Minibinder design against a head decoration protein from Pseudomonadota

Target sequence: MANPTVTPLVEQWHDGGFLVSQPNGHRHVDQGVLIAGAKVLAGTIVGKITASGKYITCVSTASDGSQVPAGILFGTKDATAADKPCLVVRRDCEVNASELIWDASFNAGAITTGLATLAGLGIIGR

Starting binder, 80 residues: SQEELAQEMSELMDENGYDISGDFVLLSYMDYEKHGDKKYLREARRIAEEFLKENDLSDKPEVKRRVEEFIRRVEELERQ

In silico complex, binder last:
Amino acid sequence: MANPTVTPLVEQWHDGGFLVSQPNGHRHVDQGVLIAGAKVLAGTIVGKITASGKYITCVSTASDGSQVPAGILFGTKDATAADKPCLVVRRDCEVNASELIWDASFNAGAITTGLATLAGLGIIGR
Amino acid sequence: SQEELAQEMSELMDENGYDISGDFVLLSYMDYEKHGDKKYLREARRIAEEFLKENDLSDKPEVKRRVEEFIRRVEELERQ
């Protein structure tokens, strides 16, 4: 499909499309492991499971450490059946806040707090 | 579009288990788009070419074709 339709935009975000600014090179991203269980879209807020160091969708009601925003998934990864290597945006950039994907567990106040947490990492929402 | 080609490549690589190389290629390509320096195009091409060399893609012709198309597009941009 060469011509744009809204179908690709409706189903998936462009990988890294939420980035407004980035430094030269790759210092704003870390390589990590996305834990098995789901397909996770680019732009999804991820947390880090304390025990394993693996990333998972950030759910505000979790209790394993991943309830704390730790970064933003750079590219869509289908981890439904197995752990997947991933890139996580962790620092030193500006992002389009309206293109970030928050789990349904985040109400407006929790999103505001989550954006402040990301700002503390150096990820500035605009 | 160039962005669309890169996205489709990354999705296809993810579906076939080659996801991290595609992410790095895309990241380098975005460096070019954000900063305008063609060294990032050369870096993106180098990573994609190394992917083709280091992986046996004989059973994944769609992945191979898409990566080759990305390389061709980058070579065209380098010449502009």

The site on the target includes a loop stretch from His14 to His28, further loop residues from Phe74 to Lys77, and strand residues Val29, Gln31 and Lys84 to Leu87. The binder lays its second helix across this surface, with the first helix near the target's Asp15 and the third near the target's Asn24. All structures and outcomes here come from computer models of the interface and their evaluation, with nothing measured. Each design is compared with the baseline, the best design up to that point, which is initially the starting binder.

F24M ranks about level with the baseline. On the binder's second helix, methionine rests against the target's His26 and Leu87 just as phenylalanine does, suggesting that this spot needs no aromatic ring. The substitution is not kept.

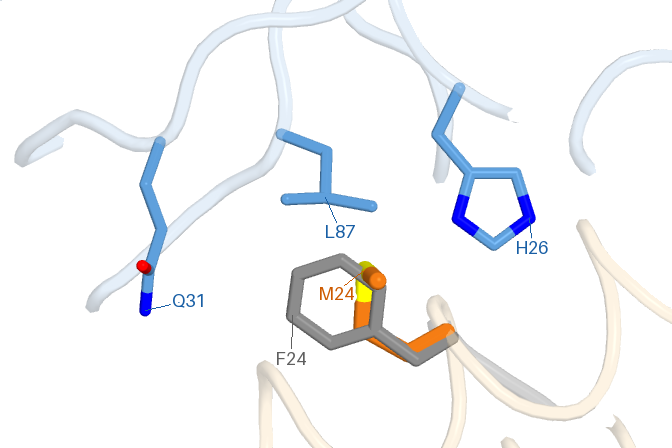
F24M near target His26, Gln31 and Leu87, with the old side chain in gray, the new one in orange and target residues in blue. These views use one predicted model apiece and draw its polar contacts as dashes; the description keeps to bonds found in a majority of the models.

E76K makes no appreciable difference to the prediction. The position is on the binder's fourth helix, where neither glutamate nor lysine keeps in touch with the target, so the baseline stands.

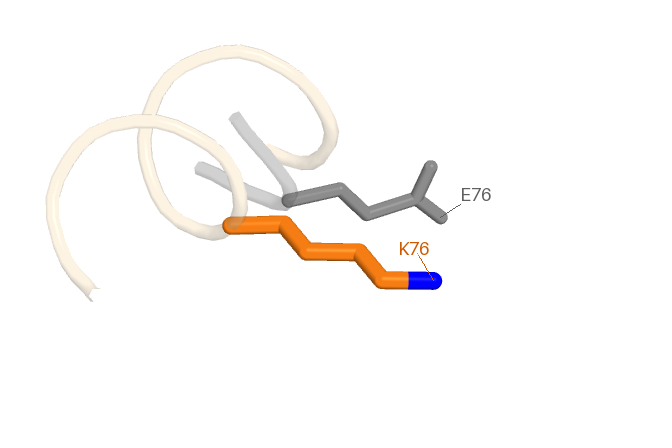
E76K, with no target residue close enough to draw.

I20V+L27K+M30F ranks worse and is dropped. All three positions are on the binder's second helix: Ile20 lies against target Gln31 and Pro85 to Leu87, Leu27 against target His26, Val29 and Phe74, and Met30 against target Gly16, Leu19 and Phe74. The variant cannot be placed reliably on the target. A charge in this nonpolar patch or a poor fit in size could be responsible, but the effects cannot be separated.

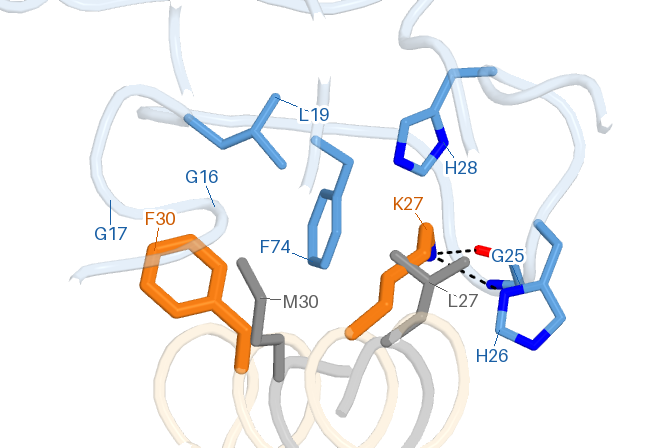
L27K and M30F with target residues including Gly16, Leu19, His26 and Phe74.

F24M+L26S+K34E gives a large predicted gain and becomes the baseline. Binder Ser26 stays against target Asp15 and Phe74, as the leucine did, and adds a hydrogen bond to Asp15. Further along the helix, the lysine's contact with target Gln22 gives way to a glutamate that touches Ser21 and hydrogen-bonds to the Gln22 backbone. Binder Met24 remains on target Leu87. Since F24M alone changes little, the new polar contacts are a plausible source of the gain, though no single substitution can be credited.

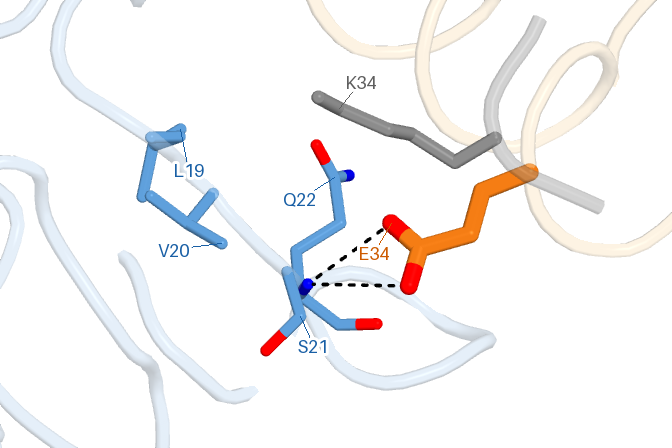
K34E beside target Leu19, Val20, Ser21 and Gln22.

D31E comes out ahead in the prediction and is carried forward. On the second helix, the aspartate touches target Asn24 and hydrogen-bonds to His26 and the Gly25 backbone, whereas the longer glutamate simply lies against target Gln22. Those contacts alone do not explain the gain. It may come from neighbors settling differently: binder His35 gains a hydrogen bond to target Asn24, binder Glu43 gains one to target His26, and binder Asp19 meets target Pro85.

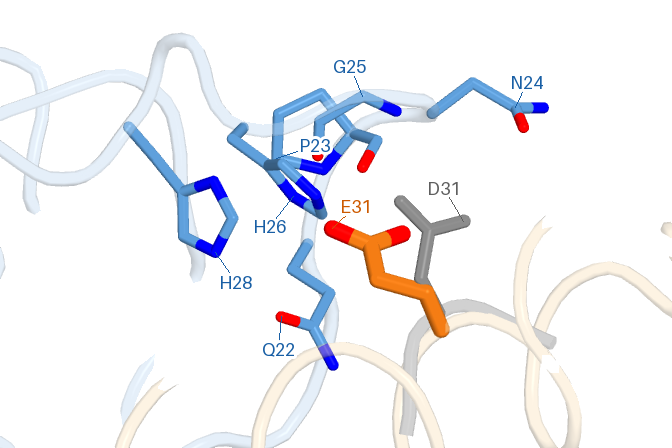
D31E beside the target loop from Gln22 to His28.

S58K leaves the ranking essentially unchanged and is not adopted. Both serine and lysine sit in a binder loop with no lasting contact with the target.

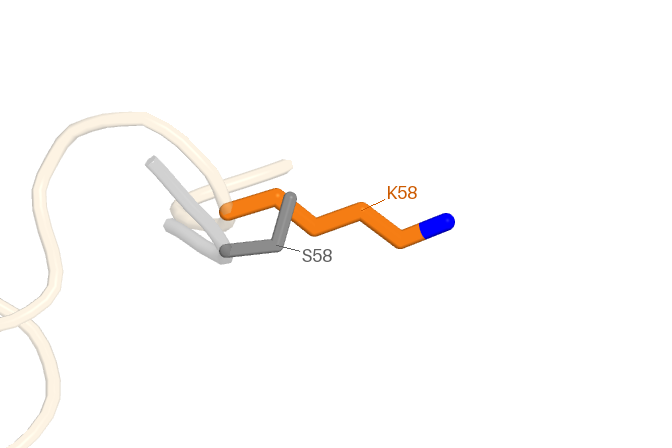
S58K, with no target residue within drawing range.

Q7L+M30P+Y40F is a far poorer predicted binder, with no dependable placement on the target, and is discarded. In the baseline, binder Gln7 hydrogen-bonds to the backbone of target Asp15, and binder Tyr40 to target Asn24 and the Gly25 backbone. Leucine and phenylalanine side chains cannot make such bonds. Proline also replaces the methionine that covers target Gly16, Leu19 and Phe74, and may kink the second helix. Any of these could contribute.

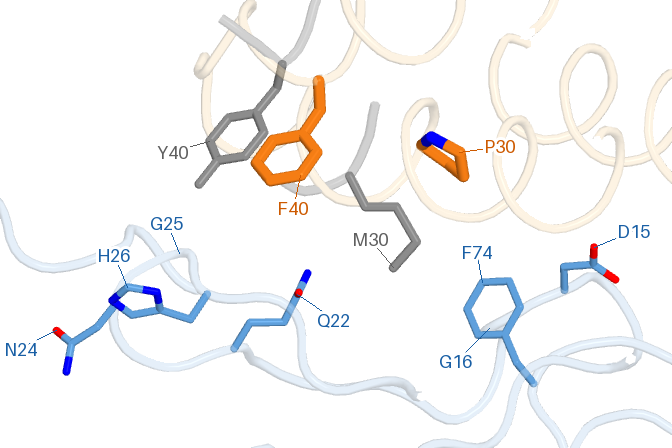
Y40F and M30P with target residues including Gly16, Asn24, His26 and Phe74.

E76K, applied to the current baseline, ranks about the same and is set aside. Binder Glu3 and Glu31 pick up contacts with target His14 and His26 respectively, but position 76 itself stays out of the interface with either charge.

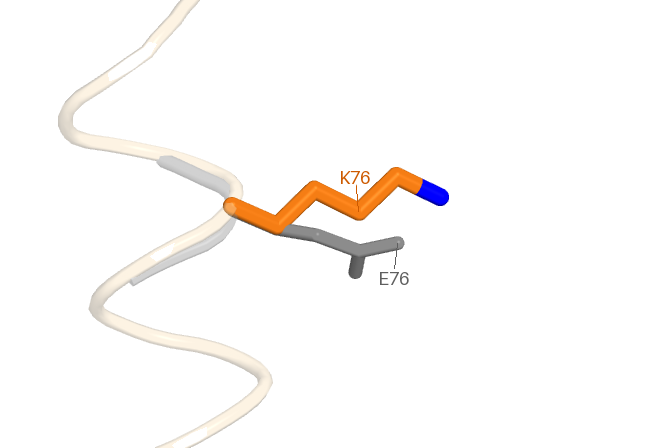
E76K, with no target residue near enough to show.

Q7K+E31L+E34P brings a large predicted loss and is not kept. It replaces the binder's Gln7, which bonds to the backbone of target Asp15, and its Glu31 and Glu34, which both meet target Gln22. No trustworthy bound arrangement emerges. Proline may distort the second helix, and leucine may suit the polar loop badly, but neither is tested alone.

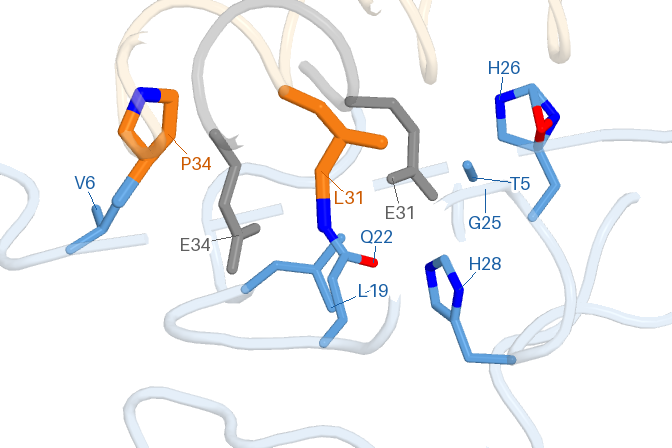
E31L and E34P with target residues including Leu19, Gln22, Gly25 and His26.

D14W comes out behind in the prediction, so the aspartate stays. From the binder's first helix it forms a salt bridge with target Lys77, while tryptophan lies against target Asp15, Gly75 and Thr76. The added surface apparently does not make up for the lost charge pair.

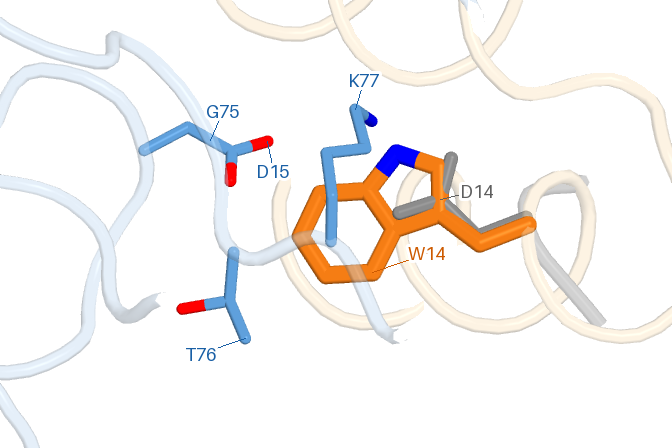
D14W near target Asp15, Gly75, Thr76 and Lys77.

Y40H ranks better and becomes the new baseline. On the third helix, histidine keeps the tyrosine's hydrogen bond to target Asn24 but gives up its contacts with Gly25 and His26. Binder Glu31 now hydrogen-bonds to target His26 and the Gly25 backbone, although binder His35 loses a bond to target Asn24. The smaller ring may leave room for the glutamate to engage the loop.

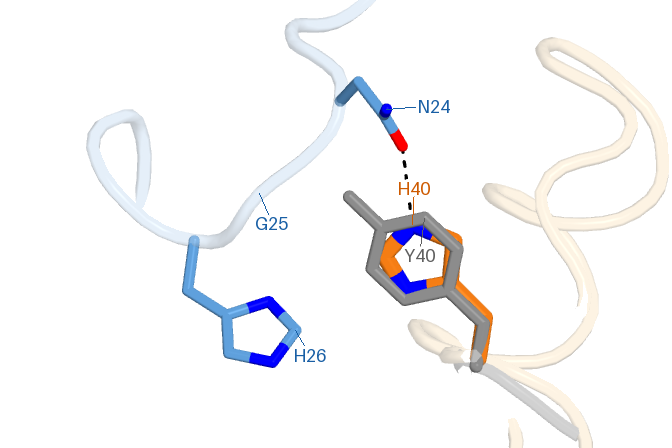
Y40H beside target Asn24, Gly25 and His26.

With D23L the prediction falls far behind, and the substitution is rejected. Binder Asp23, on the second helix, touches target Phe74 and Leu87 and forms a salt bridge with Lys77, despite lying near the like charge of target Asp15. With leucine, the model finds no convincing way to seat the binder. The salt bridge seems to matter more than relieving that repulsion or adding nonpolar surface.

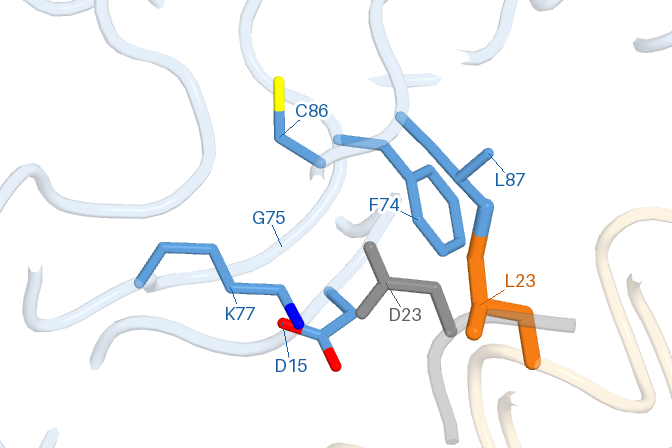
D23L among target residues including Asp15, Phe74, Lys77 and Leu87.

M30L yields neither a clear predicted gain nor a loss. Leucine keeps the methionine's contacts with target Gly16 and Phe74 but no longer reaches Leu19, so that extra reach appears dispensable. The baseline retains methionine.

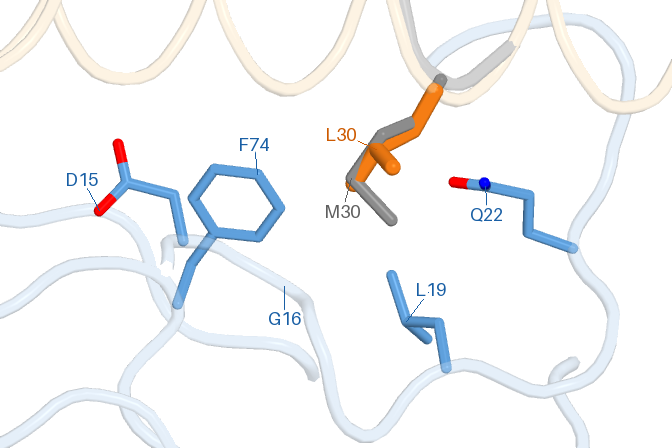
M30L near target residues including Gly16, Leu19 and Phe74.

L27A is a poorer predicted binder and is not taken forward. The binder's leucine spans target His26, Val29 and Phe74, while alanine reaches only Phe74. New contacts elsewhere, including a salt bridge from binder Asp19 to target Lys84, evidently do not compensate for the thinner hydrophobic packing.

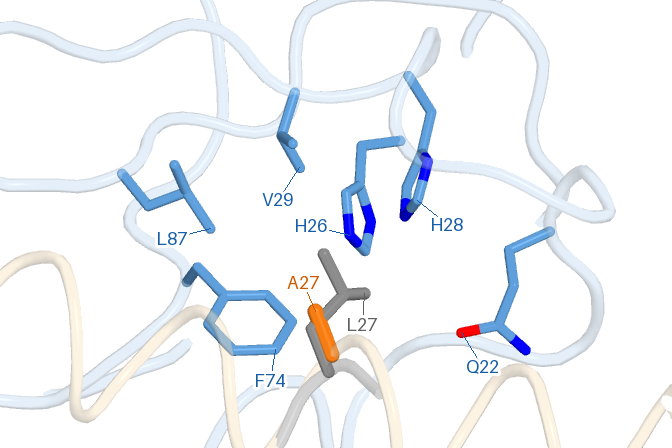
L27A with target residues including His26, Val29 and Phe74.

H35K ranks far worse, and histidine is retained. At the end of the second helix, histidine hydrogen-bonds to the target backbone from Gln22 to Asn24 and nestles against Pro23 and Asn24. Lysine still bonds to these residues but loses the close packing. Bonds from binder Glu31 and Glu43 to target His26, and from binder Asp37 to target Asn24, also disappear. The ring may hold this whole region in register in a way a flexible chain cannot.

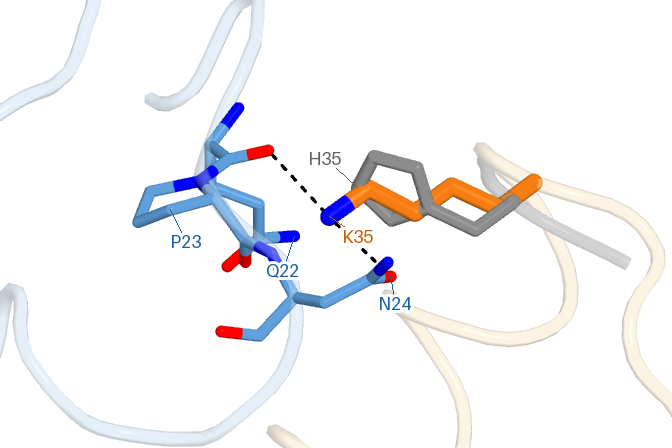
H35K beside target Gln22, Pro23 and Asn24.

Q7H+S10G+K39F produces a large predicted loss and is dropped. Binder Gln7 and Ser10 both hydrogen-bond to target Asp15 from the first helix. Histidine touches only target His14, and glycine, a weak helix former, merely grazes Asp15. On the third helix, the lysine's faint contact with target Asn24 is gone with phenylalanine. Losing the grip on Asp15 is a likely cause, though the substitutions are not isolated.

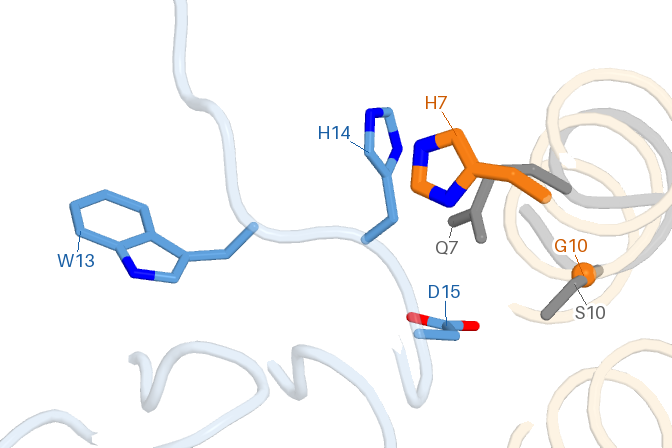
Q7H and S10G near target Trp13, His14 and Asp15.

The best design overall carries F24M+L26S+D31E+K34E+Y40H. It ranks far better than the starting binder, and its interface is predicted with confidence.

Final binder: SQEELAQEMSELMDENGYDISGDMVSLSYMEYEEHGDKKHLREARRIAEEFLKENDLSDKPEVKRRVEEFIRRVEELERQ

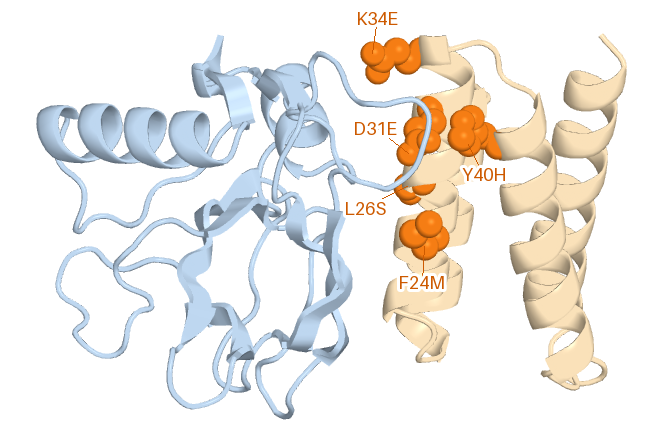
The final complex, with the target in pale blue, the binder in pale orange and side chains that differ from the start as orange spheres.

For this target, the predictions favor a nonpolar center with well-matched polar residues around it. Binder positions 20, 24, 27 and 30 cover the target surface around Leu19, Val29, Phe74, Pro85 and Leu87. Position 27 prefers the bulk of leucine to alanine, while 24 accepts phenylalanine or methionine and 30 accepts methionine or leucine. Aspartates at binder positions 14 and 23 pair with target Lys77. Binder Gln7, Ser10 and Ser26 offer hydrogen bonds to target Asp15, although the evidence for each comes from combined substitutions.

Along the target loop from Ser21 to His26, the favored binder has glutamates at 31 and 34 and histidines at 35 and 40, with Asp37 and Glu43 in support. The predictions argue against hydrophobic replacements for Asp14 or Asp23 and against lysine at 35. Proline in the second helix is also suspect, though it appears only alongside other changes. The substitutions at binder positions 58 and 76, away from the interface, offer no predicted benefit.